# Editing a minibinder against holo-[acyl-carrier-protein] synthase

The target is holo-[acyl-carrier-protein] synthase from Actinomycetota.

Target sequence: MHRETETPDTPEKRAQTSRREFTVPGVGVDVVDCARMKLALTRSPGIRKRLFTPDEIAYCEKYRFYERHYAARWAAKEAVCKALGCGLLQWNGVEVLREPRRAPTVRIFGKIEAFATAVGVDQSDLYISITHSELSAVAVCTIRSGEEPVLLPPSPGR

Starting binder: HEPTPEELRAEIRELARRVLAGMPGEVQRRANAEAVRDFLKKQTDKESLREMIEILRMLVETYGP

A model of the two together, with the target as the first chain:
């Protein structure tokens, strides 16, 4: 009568562990003006290394309209940081991964990863969506709550 | 009419304060305030201070509470 059946590695245990242990905003949105980004990059070339990873810089510099790609990545980084509440820790601790044939994703490192861990957010909880035009880039980040368990464990047998 | 390093540091503190005012929760604000202090402790050159100001100005304009 005291406890319900407890089994290790159950979906309930994992969902319960990832559920509601953190108080973060859970959603972040940002809009970045492409011309303003271009101006900032022109006036202060050093901000590339302060804001972006080497891989992000290499990706963006391939394009004629590089400022749109930088704006998109900045918007995504800001959206992630707003969702976590950690916008000033380390901007290049959020990396946008863009494959030509796939939707963009993010990885977190360093101080951002440490902060996320401390508030109970895992790398796999971060979801982004990005769109841009010649004028602006918009990004949204959501943090998936533990409300939707993802595991399909094999039956442990009896 | 060029600002001194001390004037640039003061501007960074003020801009960061404005960005932090829109952040949720005490844990988040404390962690971000420490990041600003760590940056300022490193005795960065004037160019690095100006880069940070440019970034923070963008954040103040686009960062929503």
């Amino acid at each position: 009568m005291h406890r319900e059946t407890e089994t290790p590695d159950t979906p309930e245990k994992r969902a319960q562990t990832s559920r509601r242990e953190f108080t973060v905003p859970g959603v972040g949105v940002d809009v970045v003006d492409c011309a303003r980004m271009k101006l900032a990059l022109t006036r202060s070339p050093g901000i590339r290394k302060r804001l972006f990873t080497p891989d992000e810089i290499a990706y963006c510099e391939k394009y004629r309209f590089y400022e749109r790609h930088y704006a998109a990545r900045w918007a995504a980084k800001e959206a992630v940081c707003k969702a976590l509440g950690c916008g000033l820790l380390q901007w290049n601790g959020v990396e946008v991964l863009r494959e030509p044939r796939r939707a963009p994703t993010v990885r977190i490192f360093g101080k951002i990863e440490a902060f996320a861990t401390a508030v109970g957010v895992d790398q796999s909880d971060l979801y982004i969506s990005i769109t841009h035009s010649e004028l602006s880039a918009v990004a949204v980040c959501t943090i998936r709550s533990g409300e939707e368990p993802v595991l399909l464990p094999p039956s442990p047998g009896r | 009419h060029e600002p001194t390093p001390e004037e640039l540091r003061a501007e960074i503190r003020e801009l960061a304060r404005r960005v932090l005012a829109g952040m949720p929760g005490e844990v988040q604000r404390r962690a971000n305030a420490e990041a600003v202090r760590d940056f300022l402790k490193k005795q960065t050159d004037k160019e690095s201070l100006r880069e940070m100001i440019e970034i923070l100005r963008m954040l103040v304009e686009t960062y929503g509470p």

All structures here are predictions, and effects on binding are computed from them, not measured.

## Glu54 to Asp and Thr62 to Met

In the starting binder, the first parent, both residues lie on helix 3. Glu54 touches target Ala40 and forms a salt bridge with Arg43, while Thr62 makes a backbone hydrogen bond to target Lys82.

Predicted affinity decreases, and the parent stays. The variant cannot be placed reliably, though the shorter Asp may reach the arginine less easily.

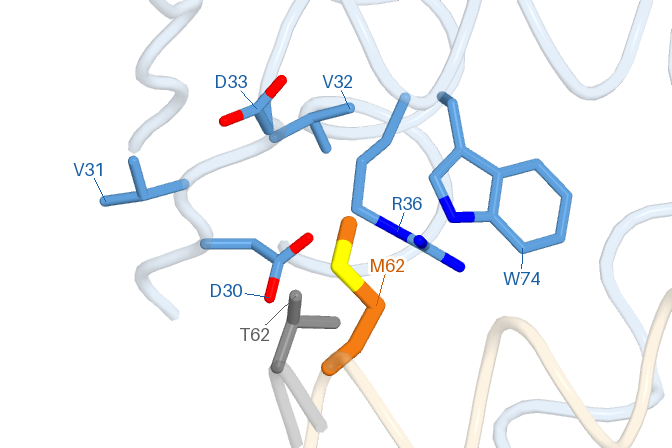
Thr62 to Met near target Asp30, Val32 and Trp74, with the old side chain gray, the new one orange and target residues blue. In every panel, a dashed line is a polar contact in that particular model; the text follows the consensus of the predictions, so the two can differ.

## Asn32 to Ile and Tyr63 to Glu

Asn32, on helix 2, hydrogen-bonds to the target backbone at Gly85, Gly87 and Leu88. Tyr63, on helix 3, rests against target Lys82.

This variant is inferior by the score and is dropped. Its binding mode is uncertain; losing either the amide's hydrogen bonds or the ring's packing could contribute.

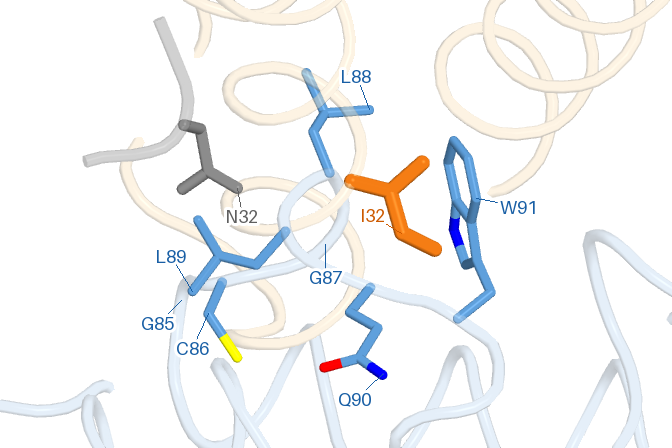
Asn32 to Ile, overlaid on the parent's pose, beside target Gly85 through Trp91.

## Asn32 to Phe and Met58 to Phe

Aromatic rings replace the loop-binding Asn32 and helix 3's Met58, which touches target Trp74.

The modelled interaction gets weaker, so neither edit is kept. No dependable arrangement emerges to show which ring is responsible.

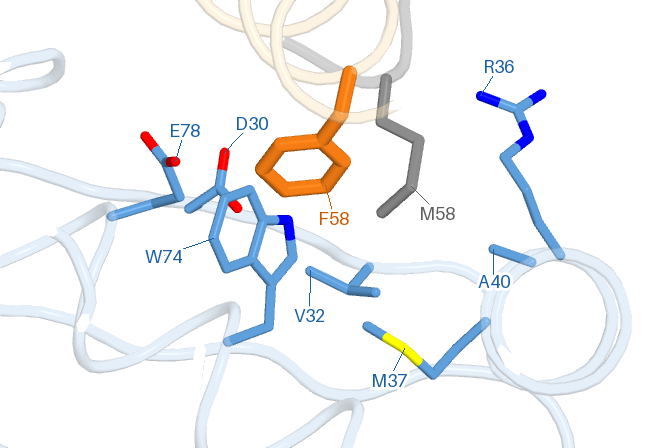
Met58 to Phe, overlaid on the parent's pose, near target Met37, Ala40 and Trp74.

## Leu20 to Ile and Gly64 to Lys

Leu20, on helix 1, contacts target Leu88. Gly64, in the binder's tail, has no lasting partner.

The pair is predicted to be harmless but brings no gain, and the parent stands. Neither new residue holds a target contact, suggesting that Leu20's packing is dispensable.

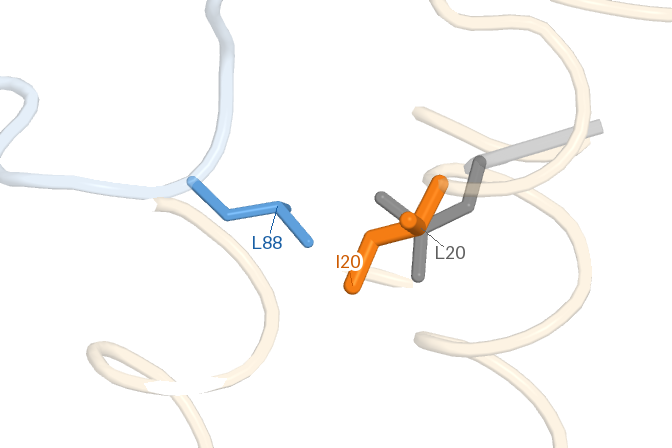
Leu20 to Ile beside target Leu88.

## Met52 to Leu and Thr62 to Lys

On helix 3, Met52 lies against target Trp91, and Thr62 has its backbone bond to target Lys82.

Predicted affinity increases, and this variant becomes the parent. Lys62 forms a salt bridge with target Asp30 and a hydrogen bond to the Val31 backbone, while Leu52 has no consistent contact. The binder shifts, bringing its Asp38, Phe39 and Glu54 to target Lys111, Arg50 and Arg36, respectively. A long, positive side chain plausibly suits the acidic site, although the two edits are not separated.

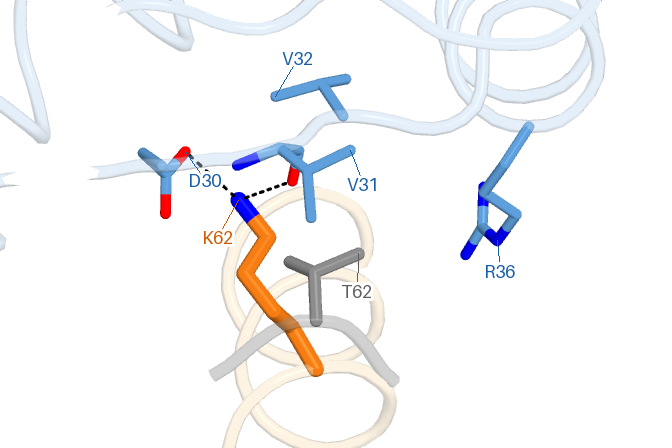
Thr62 to Lys near target Asp30, Val31 and Val32.

## Arg30 to Pro and Ile55 to Leu

Arg30, on helix 2, does not steadily engage the target. Ile55, on helix 3, nestles among target Ile47, Arg50, Leu51 and Trp91.

The variant is far inferior by the score and is discarded. Its placement is unresolved. Proline may disrupt the helix, and leucine's different branching may fit the hydrophobic patch poorly.

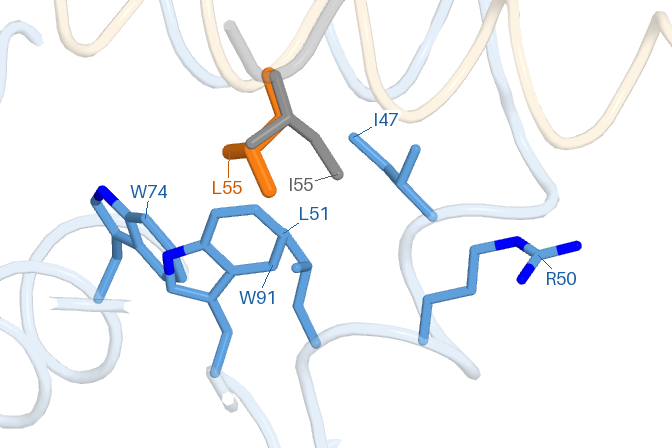
Ile55 to Leu among target Ile47, Leu51 and Trp91.

## Asn32 to Phe and Lys62 to Ile

Asn32 now hydrogen-bonds to the backbone of target Leu88 and Leu89, while Lys62 engages target Asp30 and Val31.

Predicted affinity decreases sharply, leaving the parent in place. There is no trustworthy complex to inspect, but neither replacement side chain can supply the old polar bonds.

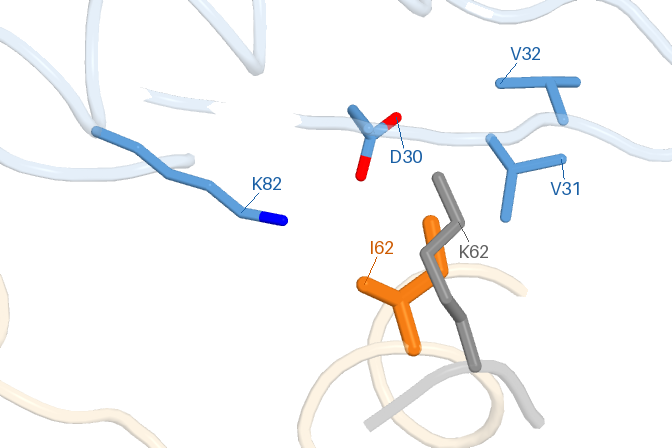
Lys62 to Ile, overlaid on the parent's pose, near target Asp30, Val31 and Lys82.

## Phe39 to Trp and Lys62 to Ile

Phe39, on helix 2, leans on target Arg50, and Lys62 pairs with target Asp30.

Together the edits are predicted to be harmful and are not retained. In a shifted pose, Trp39 only grazes target Leu89, and Ile62 meets target Val32 and Met37. Salt bridges to target Asp30 and Lys111 disappear, and the new nonpolar contacts apparently do not compensate.

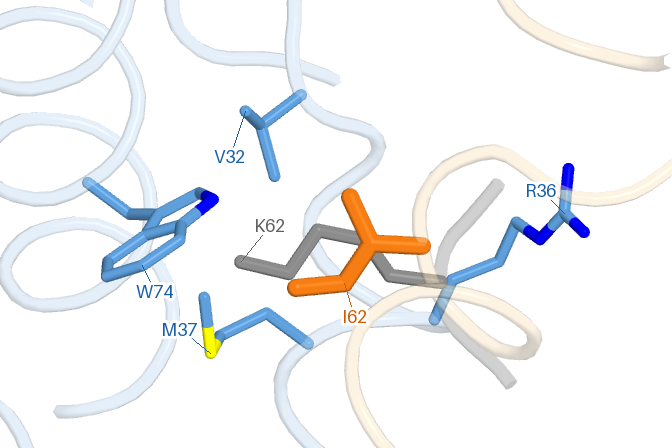
Lys62 to Ile, with the parent overlaid on the new pose, near target Val32 and Met37.

## Asn32 to Leu and Leu59 to Met

Asn32 bonds to the target loop at Leu88 and Leu89. Leu59, on helix 3, touches target Trp74.

The modelled interaction gets much weaker, and the parent remains. With no reliable pose, the loss of the amide cannot be distinguished from the effect of a more flexible methionine.

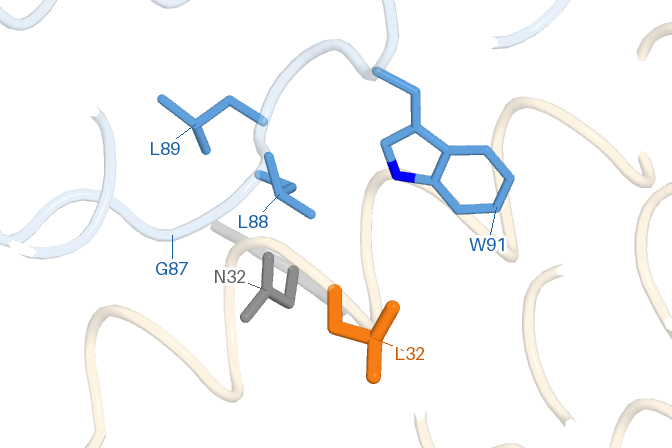
Asn32 to Leu near target Gly87, Leu88, Leu89 and Trp91.

## Asn32 to Phe and Gly64 to Ala

Asn32, bonded to the same target loop, again becomes a ring, this time alongside an edit at the noncontacting Gly64.

This variant is superior by the score and takes over as parent. Phe32 and binder Ala35 settle against target Trp91, while binder Val27 and Ala31 gain target Cys86 and Gly87. Ala64 has no regular partner. Better packing along helix 2 probably outweighs the lost hydrogen bonds. Phe32 also appears in two inferior variants, so any benefit seems to depend on the accompanying residues.

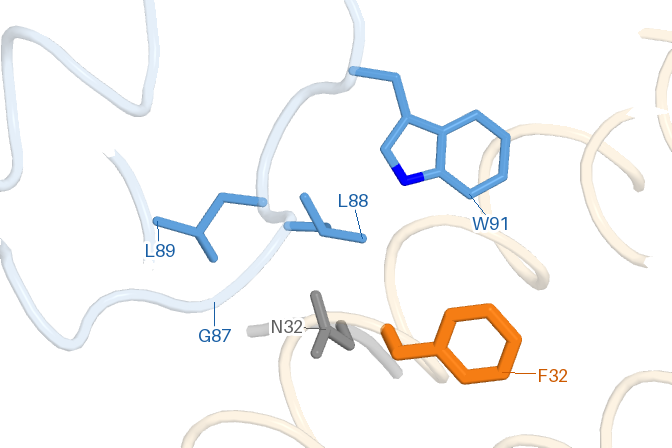
Asn32 to Phe near target Gly87, Leu89 and Trp91.

## Phe32 to Leu and Ile55 to Leu

Both binder residues touch target Trp91, and Ile55 also reaches target Ile47 and Leu51.

A large decrease in predicted affinity rules the pair out. The geometry is uncertain, but Leu55 has now accompanied two steep losses, hinting that shape matters here as well as hydrophobicity.

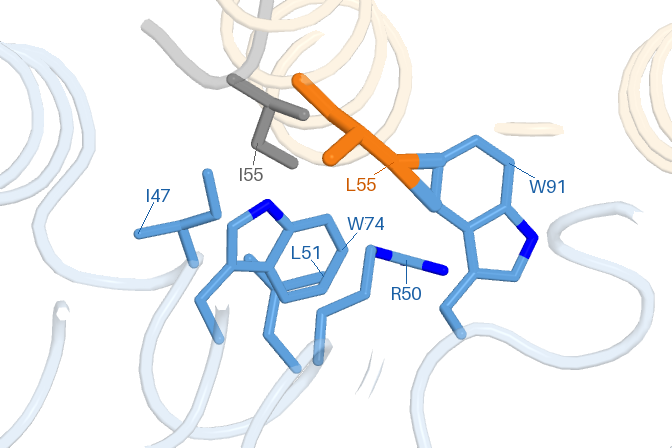
Ile55 to Leu near target Ile47, Leu51, Trp74 and Trp91.

## Glu34 to Arg and Arg57 to Met

Glu34, on helix 2, brushes target Lys111. Arg57, on helix 3, sits near the like charge of target Arg43.

The combination is predicted to be very harmful and is set aside. No convincing pose results. Methionine should relieve one repulsion, but Arg34 may create another with target Lys111.

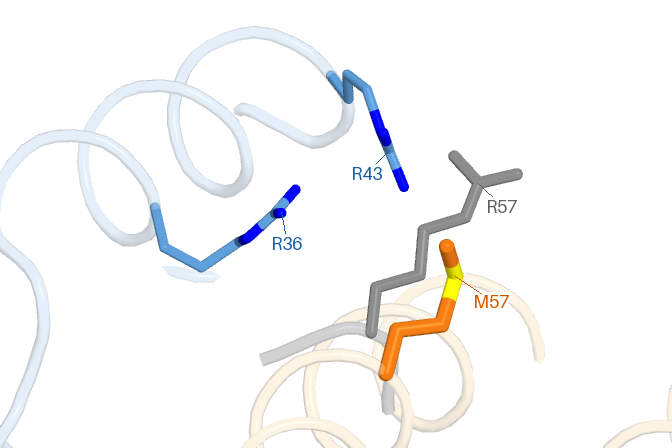
Arg57 to Met near target Arg36 and Arg43.

## Ala33 to Leu and Lys42 to Glu

Neither Ala33, on helix 2, nor Lys42, in the following loop, keeps a contact with the target.

The modelled interaction gets stronger, and both edits carry forward. Glu42 forms a salt bridge with target Arg50, which loses its hydrogen bond to binder Gln43. Leu33 remains unengaged, while binder Glu34 and Leu59 gain packing against target Lys111 and Trp91. Charge complementarity is the likeliest explanation, though a contribution from Leu33 cannot be excluded.

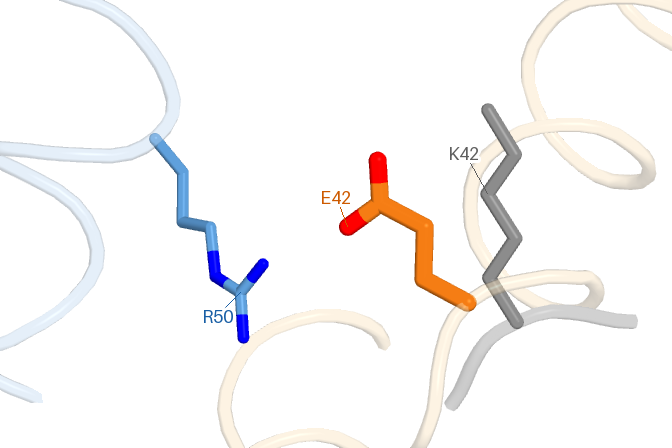
Lys42 to Glu beside target Arg50.

## Lys62 to Met and Tyr63 to Phe

In this parent, Lys62 bridges target Asp30 and Glu78 and bonds to the Val31 backbone. Tyr63 hydrogen-bonds to target Glu78.

By the score the variant is far inferior, and it is rejected. Met62 lies against target Trp74, and Phe63 finds no stable partner. Side-chain size changes little, so the missing amino and hydroxyl groups are the probable cause.

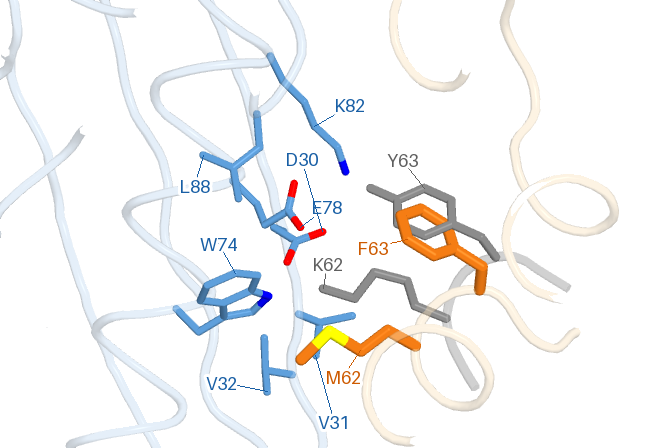
Lys62 to Met and Tyr63 to Phe near target Asp30, Val31, Trp74 and Glu78.

## Phe39 to Tyr and Met58 to Phe

Phe39 rests on target Arg50, and Met58 now contacts target Met37 and Ala40.

Predicted affinity is essentially unchanged, so the parent is retained. Tyr39 adds a hydrogen bond to target Arg50, and Phe58 extends its packing to target Val32, Arg36 and Trp74. Binder Leu59 loses target Trp91, but the contacts do not clearly explain the lack of gain.

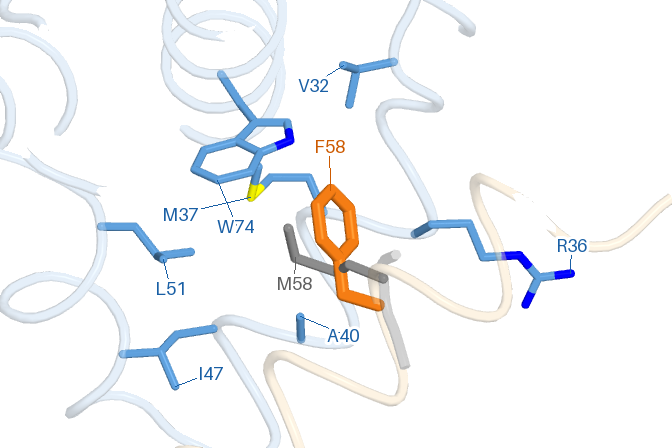
Met58 to Phe among target Val32, Arg36, Met37, Ala40 and Trp74.

## Asp38 to Leu and Arg50 to Gln

Asp38, on helix 2, forms a salt bridge with target Lys111. The binder's own Arg50, on helix 3, only skims target Ser44.

The modelled interaction gets weaker, and neither edit is adopted. Gln50 keeps the marginal contact, while Leu38 scarcely reaches target Lys111, which also loses its bridge to binder Glu34. Losing both charge pairs likely accounts for the decline.

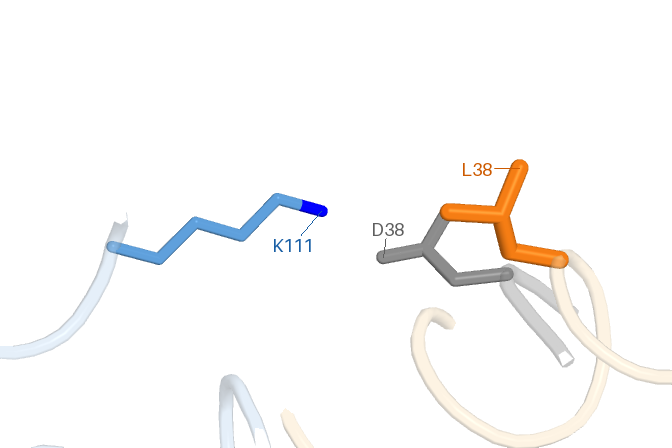
Asp38 to Leu beside target Lys111.

## The final design and what the target favors

The best design is far superior to the start by the score. It carries Asn32 to Phe, Ala33 to Leu, Lys42 to Glu, Met52 to Leu, Thr62 to Lys and Gly64 to Ala.

Final binder: HEPTPEELRAEIRELARRVLAGMPGEVQRRAFLEAVRDFLKEQTDKESLRELIEILRMLVEKYAP

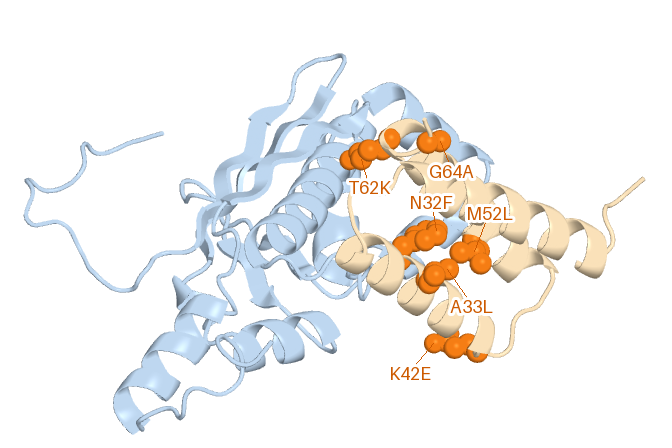
The final complex, with the target pale blue, the binder pale orange and side chains that differ from the start as orange spheres.

The predictions favor a hydrophobic cluster around target Trp91, built from binder Phe32, Ala35 and Val36 on helix 2 and Leu52, Ile55 and Leu59 on helix 3. Binder positions 39 and 58 tolerate Tyr and Phe together, without predicted benefit.

Around that cluster, they favor complementary charges. Acidic residues at binder positions 34 and 38 meet target Lys111, those at 42 and 51 meet target Arg50, and one at 61 meets target Arg36. The target's acidic Asp30 and Glu78 are best served by Lys at binder position 62, with a hydrogen-bonding Tyr at 63.

The predictions disfavor nonpolar residues at binder position 62, loss of the acids facing target Lys111, Leu at 55, Leu or Ile at 32, and proline within helix 2. Each caution rests on paired edits, so the share of any single residue remains an inference.